# Design review: a helical minibinder for Shewanella PilZ

A phenylalanine sits at the heart of this site on the Shewanella type IV pilus assembly protein PilZ, among nonpolar strand residues bordered by charged side chains and loops. All structures and binding effects described here are computed, and none has been tested by experiment.

The target sequence, possibly a single domain: MEESEDRRHSLRLDMESDKIEVSWQGEDQQLQSTDATCVDLARHGVLFEHQNSFKLGELIEISFNPDNDKRHTVKGQVCRCKNVGEFFHTAVQLVPSY

The starting binder, 80 residues long: SRRLRLLMRLARRALEEEARRRGVDVNSEDFRFMITKMIKVAIRRVQEAGISGLKRTERAFRRYAEELIDFFLYWMKNNQ

The binder meets the site through its second and third helices, both of which reach that phenylalanine, target F64. Each mutant is built on the running best and compared with it, and swaps carry forward only where stated.

## Helix 1 and the central face

R5->K changes a residue of binder helix 1 that has no consistent contact with the target. The predicted verdict on this mutant is a severely impaired binder. It cannot be placed on the target with confidence, and the contacts do not explain why so mild a swap matters.

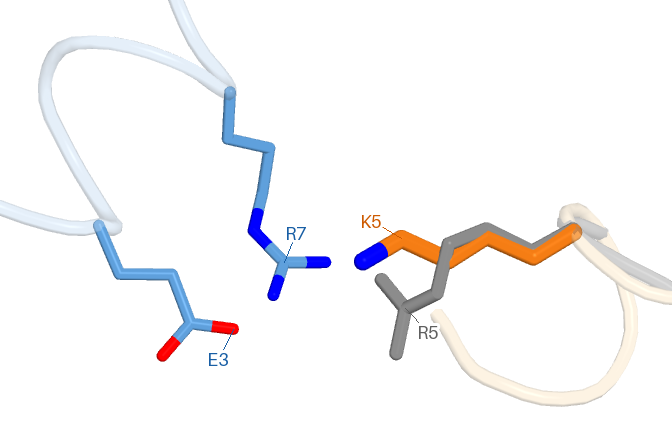
R5->K laid onto the earlier pose near target E3 and R7, with the old side chain gray, the new one orange and target residues blue. Throughout, dashed lines are the polar contacts of just the one model drawn; the text goes by what most predictions agree on, which may be fewer bonds.

K37->H replaces a helix 2 lysine that lies against target S17 and F64 and hydrogen-bonds to the S17 backbone. Its modelled effect on binding is negligible. The histidine stays against F64 and bonds to that residue's backbone instead, so one attachment may simply stand in for another.

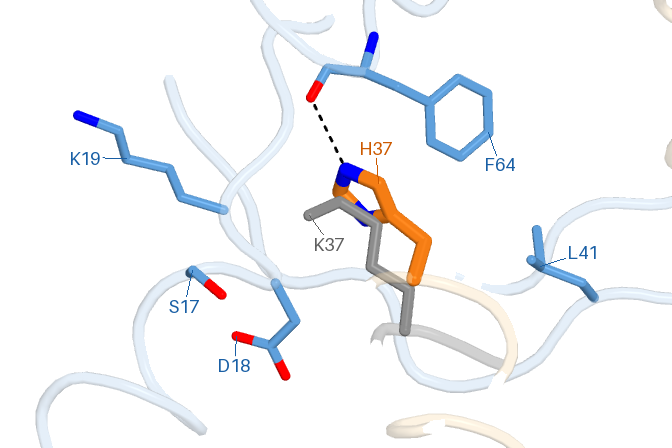
K37->H with target S17, D18, K19, L41 and F64.

F71->K replaces a helix 3 ring nestled among target L41, A42, V46, F64 and L94. By the model's reckoning, this mutant is a far weaker binder than the running best. No reliable complex emerges, probably because a charged amine is costly to bury among nonpolar residues.

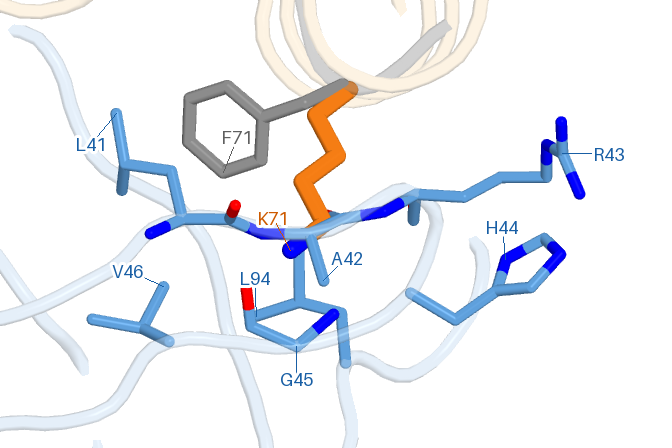
F71->K laid onto the earlier pose among target L41, A42, V46 and L94.

## Along helix 2

R44->M replaces a binder arginine that forms a salt bridge with target D18, rests on target V39 and bonds to its backbone. Predicted affinity comes out near parity. The methionine touches target L11, while binder Y74 gains a hydrogen bond to the backbone of target V95. These contacts may offset the lost polar ones.

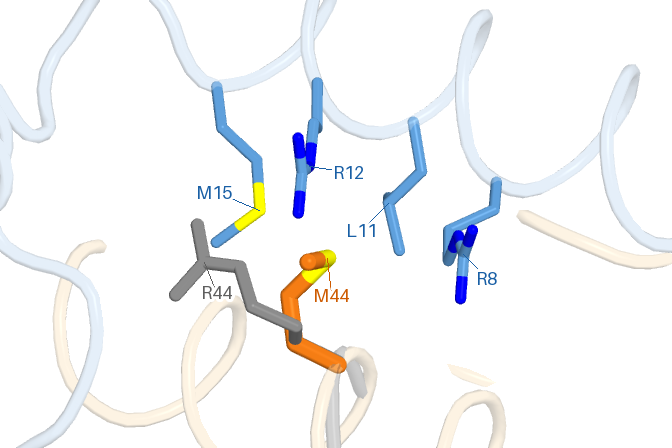
R44->M, with the old binder laid onto the new pose, near target R8, L11, R12 and M15.

F33->L trims a binder ring that leans on target F64 and N65. The computed verdict is a large gain, and this mutant becomes the running best. The leucine keeps N65 and leaves F64, while binder T36 reaches target S17, binder K37 bonds to the F64 backbone, and binder Y74 meets target V74. A few other contacts lapse, but the smaller side chain plausibly lets the helices settle into a better fit.

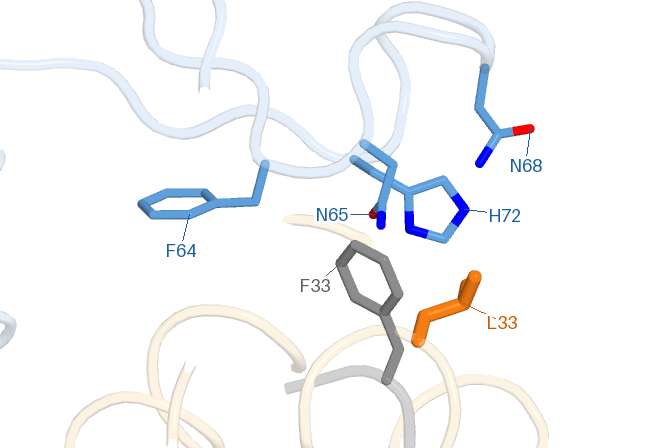
F33->L beside target F64, N65, N68 and H72.

R45->V replaces a binder arginine that pairs with target D40 and hydrogen-bonds to the backbone of target L41. Binding is predicted to be impaired. The valine only grazes target V39 and D40, and binder R44 loses its bond to the V39 backbone. Binder Y64 picks up a hydrogen bond to D40, which apparently cannot replace the arginine's reach and charge.

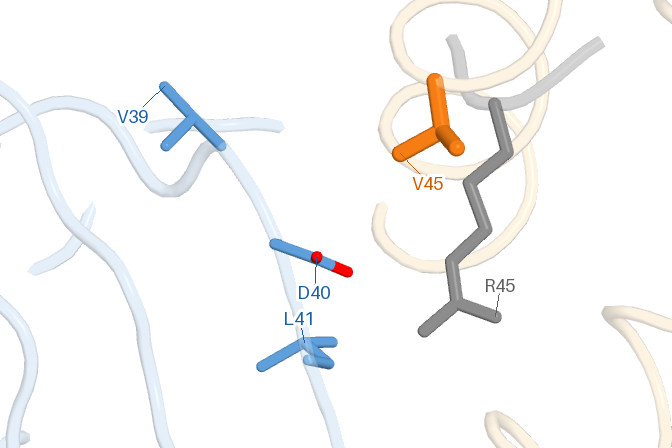
R45->V facing target V39, D40 and L41.

## Helix 3 and its neighbours on helix 2

F71->Y adds a hydroxyl to the binder ring that now contacts target L41, A42, F64 and L94. The prediction for this mutant is a greatly impaired binder. The tyrosine touches the same residues, so the contacts alone give no reason. A likely cost is burying the hydroxyl without a partner, consistent with the lysine result at this position.

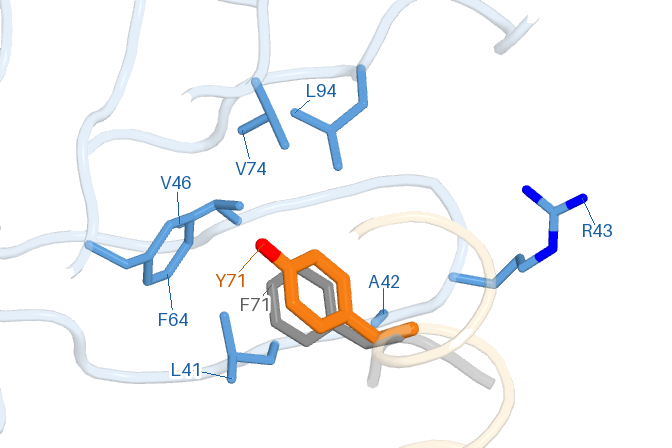
F71->Y among target L41, A42, V46, F64 and L94.

R44->F/Y74->V alters both contact helices. Binder R44 pairs with target D18 and bonds to the backbone of target C38 and V39. Binder Y74 lies across target V74, L94, V95 and S97 and bonds to the V95 backbone. The combination is modelled as strongly unfavorable. The phenylalanine retains only a contact with V39, and the new valine touches target R43 in place of the tyrosine's partners. Since methionine is tolerated at binder position 44, the lost tyrosine is the likelier cause, though neither swap is isolated.

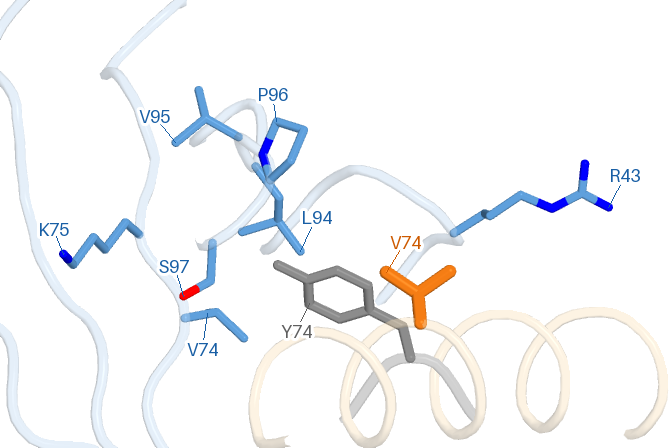
Y74->V with target R43, V74, L94, V95 and S97.

L33->I/K40->T changes the binder leucine beside target N65, along with a lysine that forms salt bridges with target D14 and D18 and bonds to the backbone of target L13 and D14. The model rates this mutant far weaker than the running best. The isoleucine touches target N65 and H72, while the threonine merely rests against D18. Lost charge pairing could be responsible, as could placing beta-branched residues in a helix, and the two swaps cannot be separated.

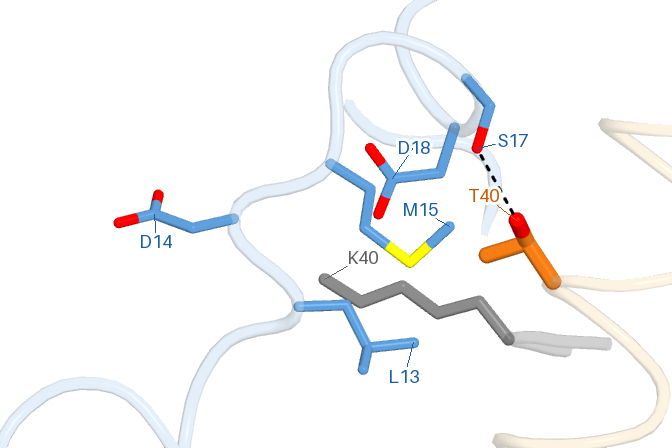
K40->T near target L13, D14, S17 and D18.

D70->N removes the charge from a helix 3 aspartate lying against target R43. Expected affinity is about level. The asparagine keeps that contact, which suggests that a negative charge contributes little here.

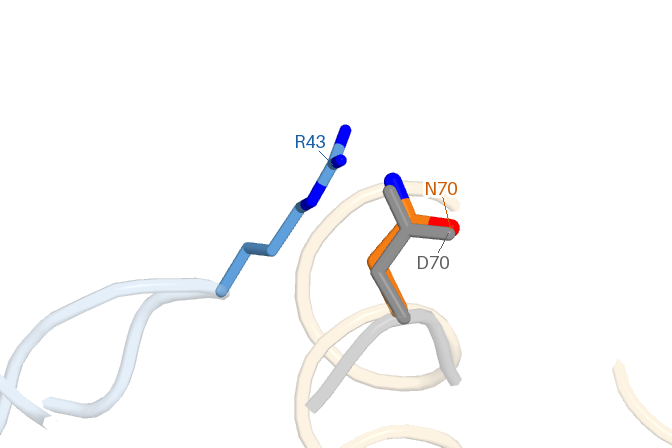
D70->N beside target R43.

Y74->D replaces the binder tyrosine that spans target V74, L94, V95 and S97. Computed binding is sharply impaired. The aspartate forms a salt bridge with target R43 but gives up that whole surface and the bond to the V95 backbone. An ion pair at the rim seems poor compensation for the ring's broad contact.

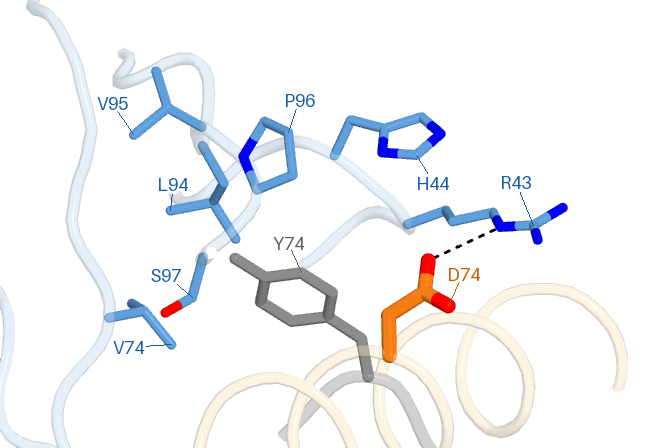
Y74->D with target R43, V74, L94, V95 and S97.

M34->K replaces a helix 2 methionine that rests on target F64. The modelled verdict is a badly impaired binder. Its position on the target is too uncertain to assign contacts. As at binder position 71, the likely problem is a charge introduced beside the nonpolar centre.

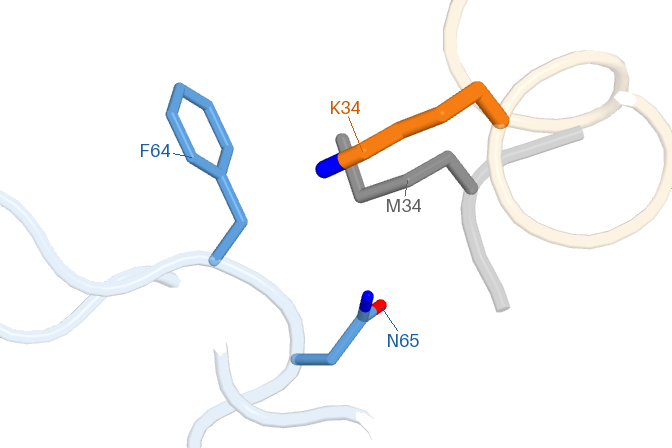
M34->K near target F64 and N65.

R2->P/K37->R changes a helix 1 arginine paired with target E3, and the binder lysine that touches target S17 and F64 and bonds to both backbones. Together the swaps have essentially no predicted effect. The proline makes no lasting contact. The new arginine keeps the lysine's partners, reaches target L41 and bonds to the backbone of target K19. Gains and losses may cancel, or both may be small.

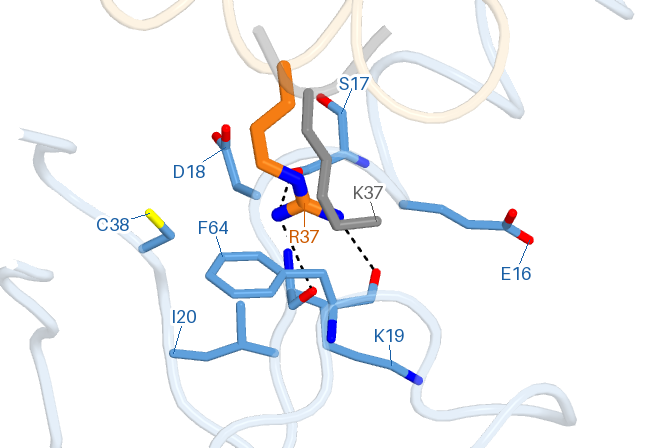
K37->R among target S17, D18, K19 and F64.

S1->N/Y74->Q changes the binder's first residue, which brushes target E3, D6 and R7, and the tyrosine covering target V74, L94, V95 and S97. As modelled, this mutant binds much more weakly than the running best. The asparagine has no stable partner, and the glutamine only skims target R43, H44 and P96. Loss of the ring is the probable cause, given the result for aspartate alone at that position.

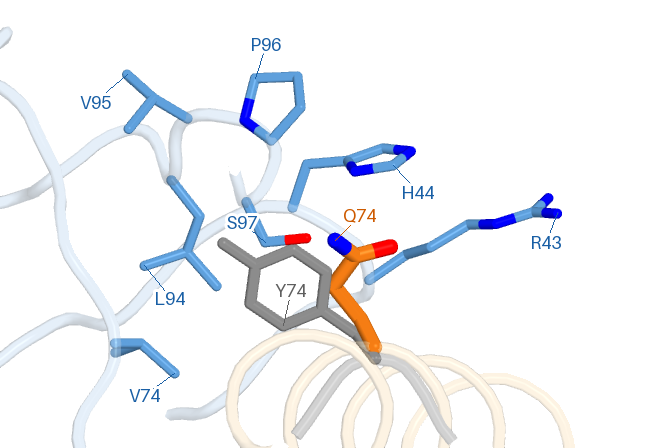
Y74->Q with target R43, H44, L94, V95 and P96.

## The end of helix 3 and the middle of helix 2

W75->V/N78->Q changes a binder tryptophan that contacts target F64 and H72 and bonds to the H72 backbone, plus an asparagine in faint contact with target T73, V74 and S97. The verdict is a large predicted gain, and both swaps enter the running best. The valine sits against target H72 and V74, while the glutamine remains loosely engaged. Binder E29 now lies against target K70, and binder D30 touches and hydrogen-bonds to H72. Removing the bulky indole may let this edge close up, although the credit belongs to the pair.

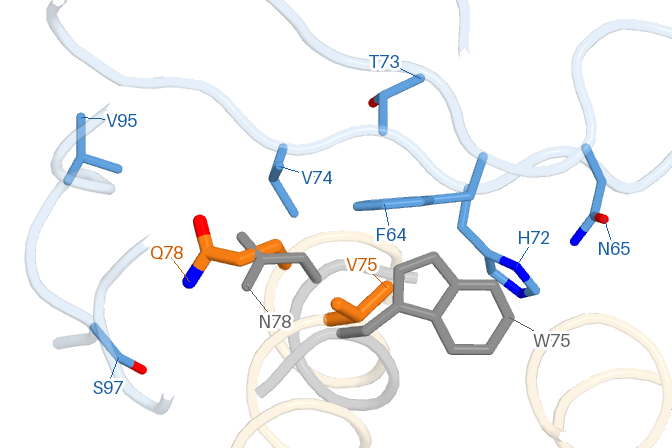
W75->V/N78->Q beside target F64, H72, T73, V74 and S97.

T36->K/Y74->F changes the binder threonine against target S17, and the tyrosine that touches target V74, L94 and S97 and bonds to the target V95 backbone. Binding is expected to be preserved, and the running best stands. The lysine finds no regular partner. The phenylalanine contacts target H44, L94 and P96, and binder Q78 engages target V74, P96 and S97. Taken with the other swaps at binder position 74, this suggests that the ring matters more than its hydroxyl.

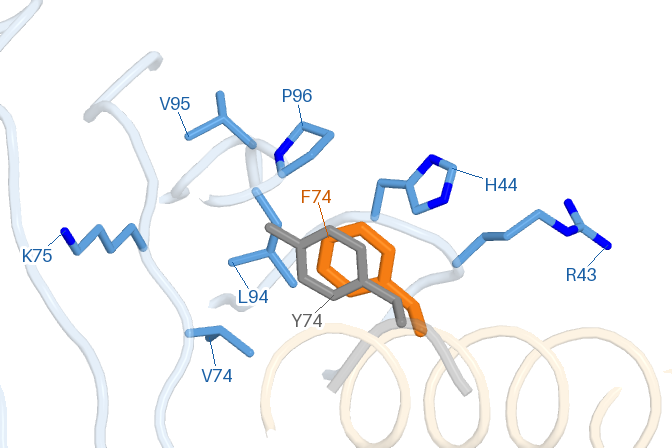
Y74->F with target H44, V74, L94, V95 and P96.

K37->L replaces the binder lysine that now rests on target S17 and F64 and bonds to the backbone of target S17 and K19. The predicted verdict is an improved binder, which becomes the running best. The leucine fits against target D18, C38, L41 and F64, and binder Q78 gains a bond to the backbone of target S97. Histidine and arginine offer backbone hydrogen bonds here without evident benefit, so nonpolar packing appears to suit this spot better.

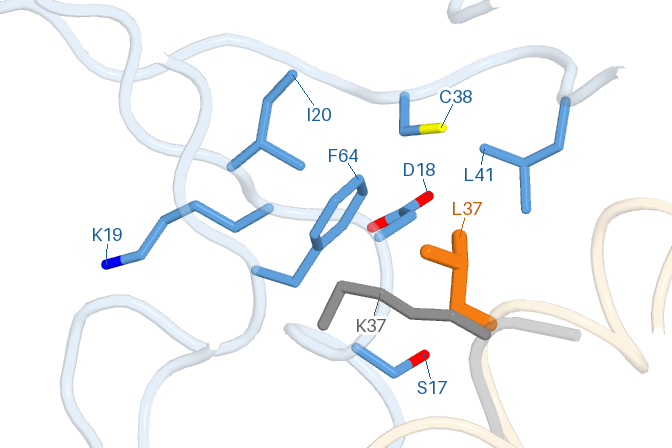
K37->L among target D18, C38, L41 and F64.

## The whole interface

The best design overall carries F33->L/K37->L/W75->V/N78->Q. Its interface is modelled with confidence, and it is predicted to bind far better than the start.

Its sequence: SRRLRLLMRLARRALEEEARRRGVDVNSEDFRLMITLMIKVAIRRVQEAGISGLKRTERAFRRYAEELIDFFLYVMKQNQ

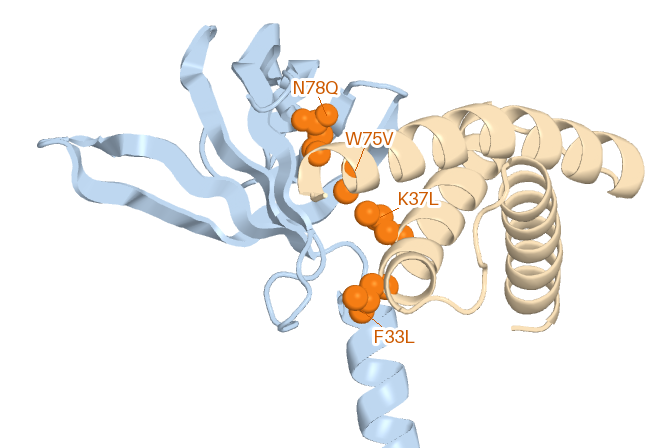
The final complex, with the target pale blue, the binder pale orange and side chains that differ from the start as orange spheres.

The predictions favor a nonpolar centre over target L41, F64 and L94, supplied by binder F71, M34 and L37, with an aromatic ring, either tyrosine or phenylalanine, at binder position 74. Near target N65 and H72 they favor moderate size over bulk: leucine at binder position 33, and valine at 75 together with glutamine at 78.

Along the acidic rim, the models favor keeping binder R45 opposite target D40 and probably binder K40 near target D14 and D18, though the evidence for K40 comes from a double swap. Binder positions 44 and 70 can shed their charges, accepting methionine and asparagine respectively.

The changes predicted to hurt are lysine at binder position 34 or 71, even a hydroxyl on F71, loss of the ring at 74, and a short nonpolar residue at 45. Binder R5 is also best retained, although its predicted importance remains unexplained.